The target was the (S)-ureidoglycine aminohydrolase cupin domain-containing protein from Bradyrhizobium.

Target sequence: MTPVVLKAPVNLPSDSLDSISPVSRPVGEPVSIMRSKVAFHSATDETNVGVWECSPGRWLRQVAEAEFCTFLSGRCTFTPDGGPAVVLEAGDSIYFHANTNGEWNVIEPLRKAYVILPGARSRV

Starting binder sequence: MIKEKDYTAEQLVELLEKNGQTVKAKFLKKNPEKKTKFLNAIIYGGEASGDSLAMRKIARLLRKIVQ

Backbone model:
């Protein structure tokens, strides 16, 4: 199986991305719109690798899987439940533990390269 | 391998509303021409966003129906 390569994902035109959806749980307005391109989705373990972008807005994150991502452009904060806000911008990376919930505040149009990690604890 | 099945935008809106996904339903109702990209988002892209756990259940149901 050949490696999966994301060539300069910061430069992909937004209209070339395969998907579009508003977020499920916006907080006020504007309502963030997400676009993404899934470069690889594993049929065996649900590993998901790709590029994602999100328009400005506040919204609630609720995800069971762990995720590692690096921000390519834009600026946001993420406020985990019970924790202080973390500022994130181009060049930063974050690891979300499984079941990390909190609030995004997307300040400038945000793009990230990501991997969703199903993990042993997610499988149990 | 998931084959695209012809869901009408109306069928998807009804599924979303039935499952409390009001924001997504309203978006698709206003943008029916975006159905294919929206379906891609639900089935494959929503997890990457950190979207709701309710959407993951809907994504799994849609994969079964598409088969």

All structures and changes in binding described here were computed from models of the complex, not measured.

The first candidate introduced Y44S and S49K into the starting binder, which served as the reference. Y44 had formed a backbone hydrogen bond with target N48, and S49 had grazed target M34 and W59. With these replacements, the predicted association deteriorated sharply. No reliable pose emerged, so neither the loss of the aromatic ring nor the added lysine could be singled out.

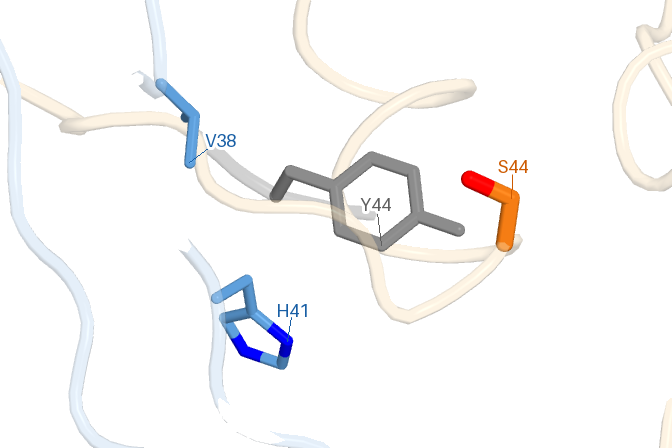
Y44S overlaid on the reference pose near target V38 and H41, with the old side chain gray, the new one orange and target residues blue. Dashes in these pictures mark polar contacts in a single prediction; the text goes by what most predictions agree on, which may be fewer bonds.

The next candidate combined K37V and S52T. K37, in helix 3, had hydrogen-bonded to the backbone of target D15 and L17 and packed on D18 and S19, while S52 made only glancing contacts. Carrying this pair, the modelled complex appeared less stable than the reference. V37 kept a backbone hydrogen bond to target I20, and T52 packed on target R25. Valine cannot supply lysine's side-chain hydrogen bonds, which may explain the decline.

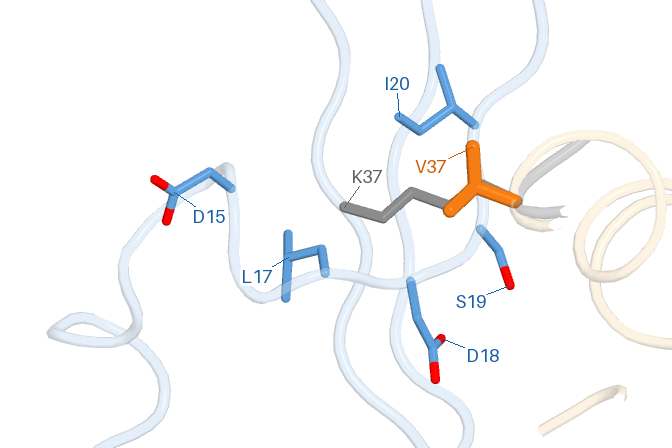
K37V beside target D15 and L17 to I20.

F27A and R56Y altered a helix 2 ring that packed on target I20, P22 and I33, and a helix 5 arginine that formed a salt bridge with target E65. The predicted consequence was much weaker binding. A27 reached only target P22, and Y56 met E65 through packing and a neutral hydrogen bond. Lost nonpolar surface and lost charge pairing were both plausible causes.

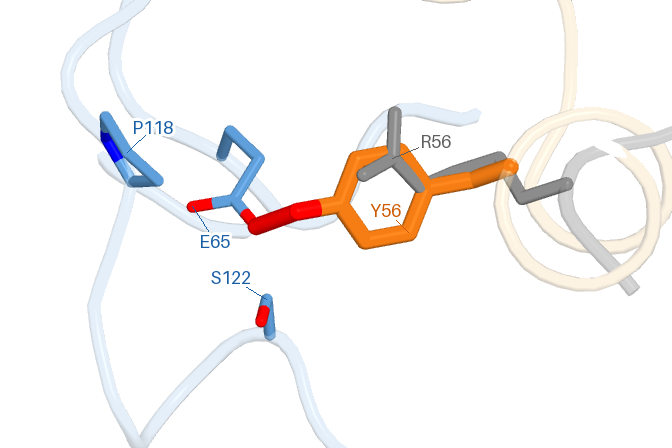
R56Y with target E65, P118 and S122.

R56Y was also paired with D51Y, replacing a loop aspartate that hydrogen-bonded to the side chain and backbone of target S24. For this candidate, computed binding was lower. Both tyrosines only brushed the target, and binder Q21 also lost its bond to S24. The rings apparently offered little in return for the polar interactions they displaced.

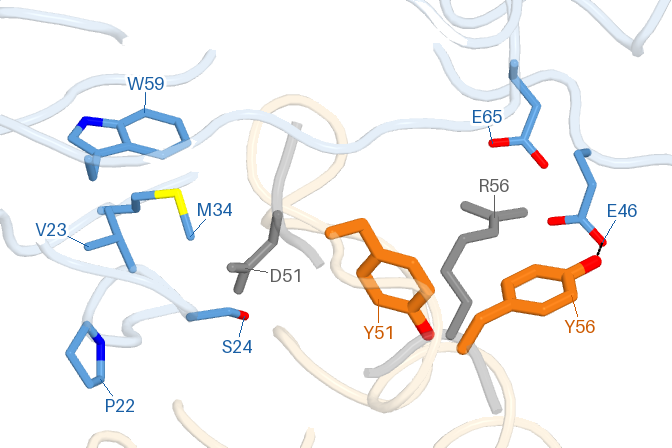
D51Y and R56Y with target residues including S24, M34, E46 and E65.

K24A and A41V changed a lysine that hydrogen-bonded to target S21 and the P22 backbone, and an alanine lying loosely against target S19 to S21. When both were introduced, binding was predicted to weaken. V41 gained packing on target S19, but A24 scarcely reached P22. The added packing probably did not offset the missing hydrogen bonds.

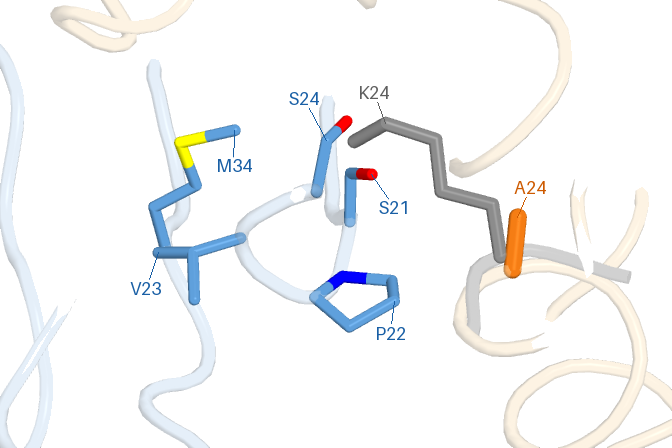
K24A beside target S21 to S24 and M34.

D51K and S52T reversed the charge of the aspartate bound to target S24 and enlarged the lightly engaged serine beside it. With this pair, the modelled association deteriorated. K51 found no lasting partner, and T52 only grazed target Q62. As with D51Y, the S24 bonds from binder positions 21 and 51 disappeared, suggesting that this site needed a hydrogen-bond acceptor.

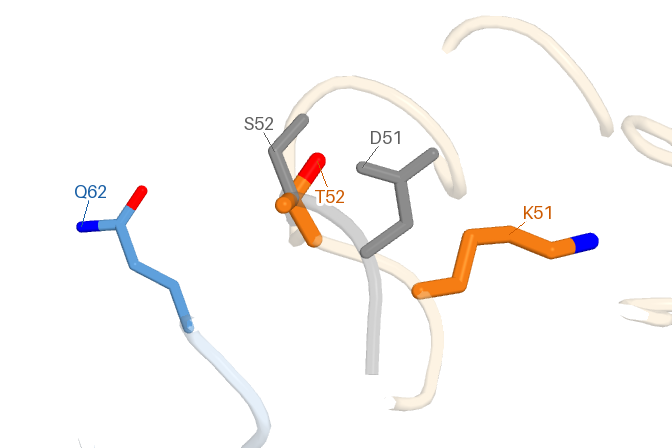
D51K and S52T near target Q62, with the reference binder overlaid on the new pose.

Another candidate joined K37V, at the lysine bound to the target D15 and L17 backbone, to S52A, at the serine skirting target S24, R25 and Q62. Its predicted complex appeared far less stable than the reference. V37 again lacked the lysine's side-chain bonds, and binder F27 and K34 lost their packing on target I20. Alanine thus fared worse than threonine alongside K37V, perhaps because it lacked the hydroxyl and the reach to pack on R25.

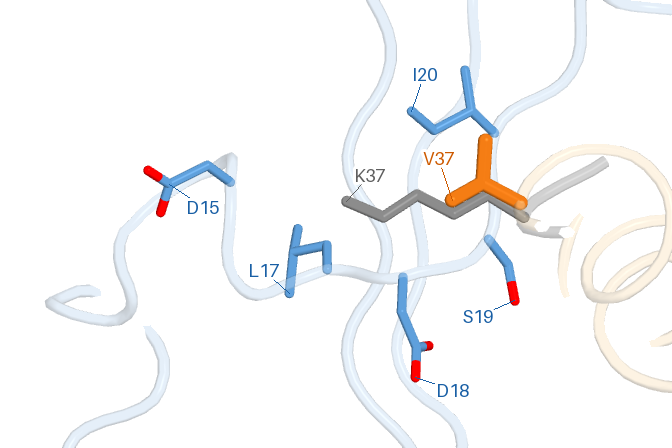
K37V with target D15, L17, D18, S19 and I20.

K37V was then combined with I42Q and G45F. I42 had lightly touched target S21, and the loop residue G45 had lain near target S36 and V38. The computed effect was weaker binding. Q42 hydrogen-bonded to target S21, and F45 packed on target M34, S36, W52 and Y114. However, binder K24 and N40 lost hydrogen bonds, as did position 37, and these losses may have outweighed the gains.

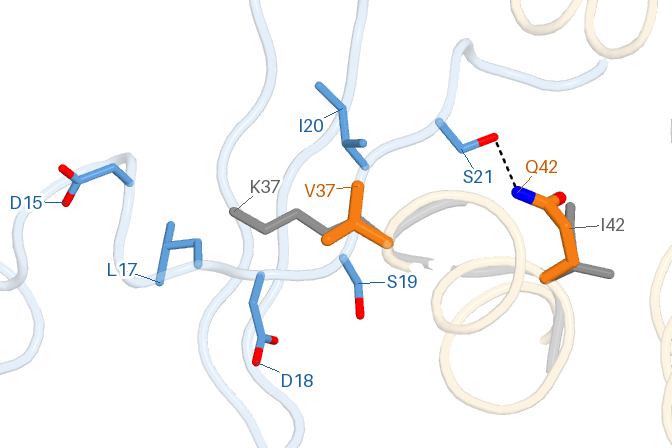
K37V and I42Q along target D15 and L17 to S21.

E4Q, L28I and E47F replaced two residues with no persistent target contact and a helix 4 glutamate that grazed target N48, V63 and I116. For this candidate, predicted binding was higher, and it became the reference. Q4 and I28 stayed off the interface, whereas F47 packed on target S19, M34, S36 and W52. Covering the methionine and tryptophan with a nonpolar ring was the likeliest benefit, although it was not tested alone.

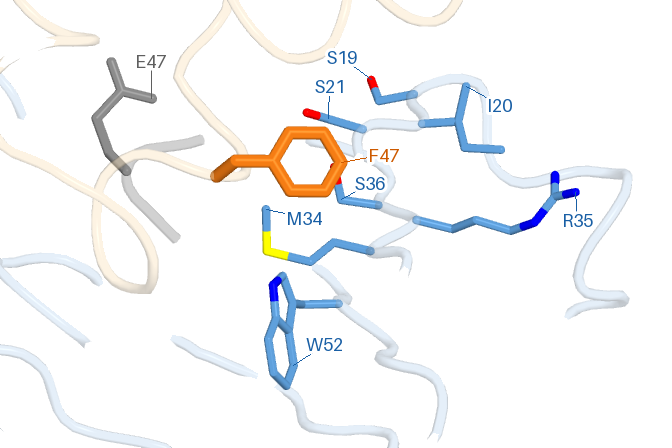
E47F among target S19 to S21, M34 to S36 and W52.

F47I and G50D replaced that ring and a helix 4 glycine in marginal contact with target W59, R61 and V63. Once both were introduced, binding was predicted to improve, and this candidate became the reference. I47 packed on only target S21 and M34. D50 took over both hydrogen bonds to target S24 from binder D51 and packed on target M34 and W59. Binder G46 and S52 gained backbone bonds to target S36 and Q62, respectively. Aspartate at position 50 may therefore have seated this segment more closely.

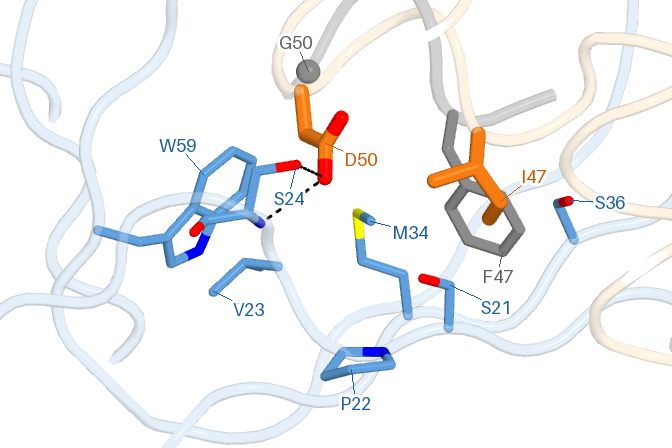
G50D and F47I with target residues including S21, S24, M34 and W59.

N40T, D50T and R56S changed three polar contacts: N40 with the target D18 backbone, D50 with target S24, and R56 with target E46 and E65. With these replacements, the predicted association deteriorated greatly. The model gave no dependable pose. Removing several anchors together was a plausible cause, but their contributions could not be separated.

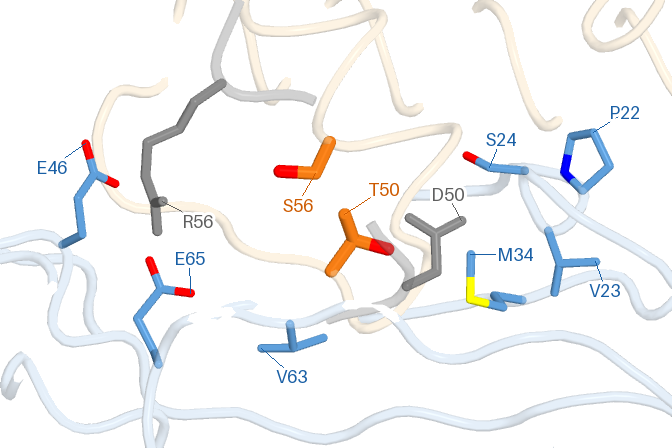
D50T and R56S overlaid on the reference pose near target residues including S24, E46 and E65.

I47F restored the ring where isoleucine packed on target S21 and M34, and V66I changed a loop residue away from the interface. Carrying both, the modelled complex appeared about as stable as the reference, which was retained. F47 added packing on target S19 and I20, while I66 made no regular contact. Packing lost by binder K24, F27 and K34 may have cancelled the gain.

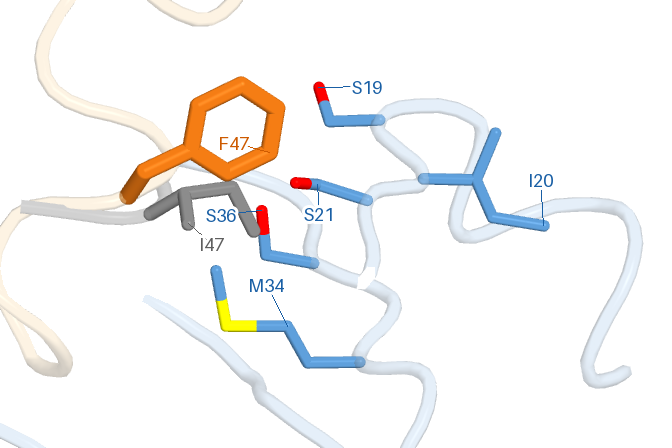
I47F with target S19 to S21, M34 and S36.

V23Q and S49A replaced a helix 2 valine packed on target P22 and P26, and a serine loosely surrounded by target residues including W52, E67 and K112. The predicted consequence was a large loss of binding. Q23 made no sustained contact, A49 only brushed target V63, and binder L53 and R56 lost some packing. A polar amide probably suited the proline rings poorly, though removal of the serine hydroxyl may also have mattered.

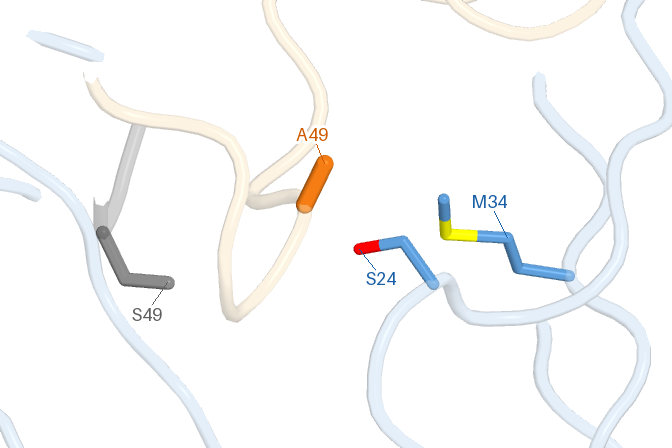
S49A near target S24 and M34, with the reference binder overlaid on the new pose.

I47F was next paired with L39I. I47 had packed on target S21 and M34, whereas L39, in helix 3, had no stable target contact. For this pair, computed binding was higher, and the candidate became the reference. F47 again covered target S19 to S21 and M34, and binder S49 gained packing on target W52. I39 stayed off the interface, so the contacts did not clearly explain why this pair fared better than I47F with V66I.

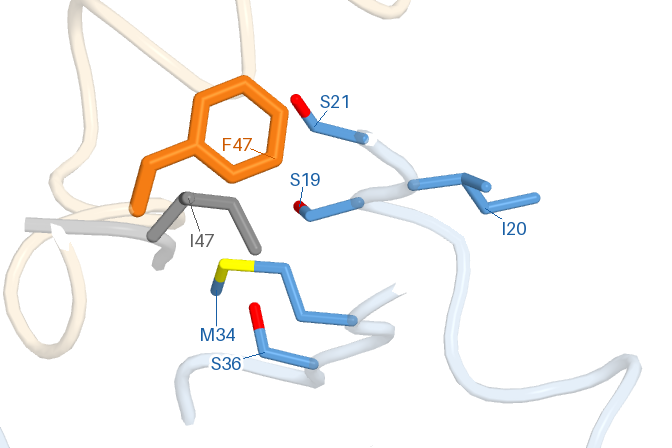
I47F against target S19, I20, S21, M34 and S36.

G46R and R56K replaced a glycine whose backbone hydrogen-bonded to target S36 and the arginine that packed on target E46 and paired with E65. When they were introduced, binding was predicted to weaken markedly. The pose shifted, both new residues made only faint contacts, and binder F47 left target S19 and I20. Position 46 may have had no room for a long side chain, and lysine did not preserve the salt bridge despite its positive charge.

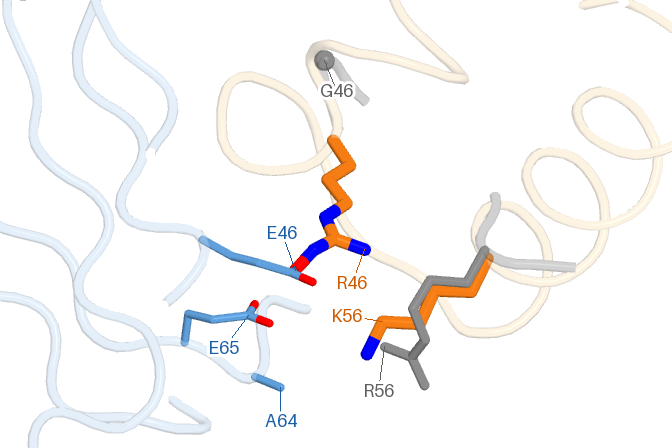
G46R and R56K near target E46, A64 and E65, with the reference binder overlaid on the new pose.

F47E, D51M and L53E changed the ring on target S19 to S21 and M34, an aspartate now only grazing the target, and a leucine packed on target A64. With these replacements, the modelled association deteriorated severely. E47 hydrogen-bonded to target S21 but covered less surface, M51 remained peripheral, and E53 lost contact. Placing charges at two nonpolar packing positions was the probable cost.

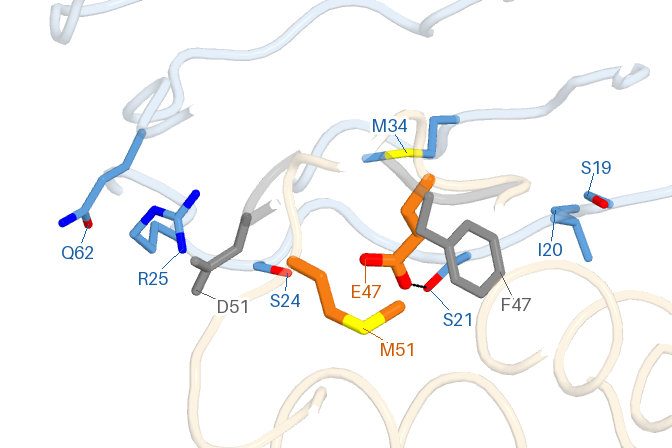
F47E and D51M with target residues including S21, S24, R25 and M34.

The best design was the candidate that added L39I and I47F. Relative to the starting binder it carried E4Q, L28I, L39I, E47F and G50D, and it was predicted to bind far better, with a confidently modelled interface.

Final binder sequence: MIKQKDYTAEQLVELLEKNGQTVKAKFIKKNPEKKTKFINAIIYGGFASDDSLAMRKIARLLRKIVQ

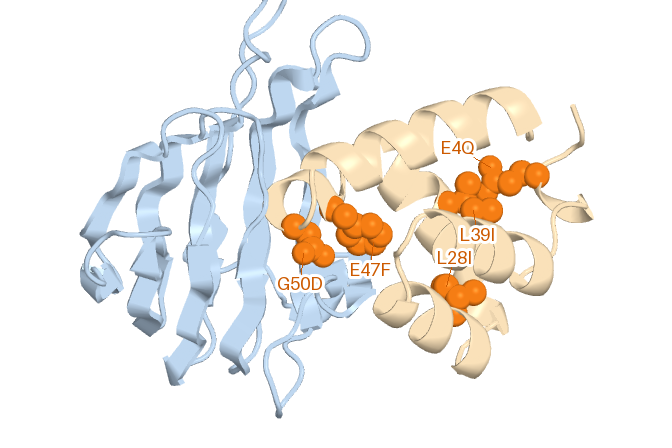
The whole final complex, with the target pale blue, the binder pale orange and side chains that differ from the start shown as orange spheres.

Overall, the predictions favored a nonpolar residue at binder position 47 against target M34, with phenylalanine also covering target S19 to S21. They favored aspartate at position 50 to accept hydrogen bonds from target S24, supported by binder Q21 and K24, and arginine at position 56 to pair with target E65. Binder V23, F27 and L53 supplied nonpolar packing on target P22, P26 and A64. Small binder residues allowed close approach, with G45 and G46 bonding through their backbones to target N48 and S36, and S49 and S52 hydrogen-bonding to target K112 and to Q62, A64 and E65, respectively.

The predictions disfavored candidates that put polar or charged groups at binder positions 23, 47 or 53, put long basic side chains at 46 or 49, shortened K24, F27 or K37, or replaced R56 even with lysine. Because replacements were always made in combination, these preferences for individual positions remained inferences.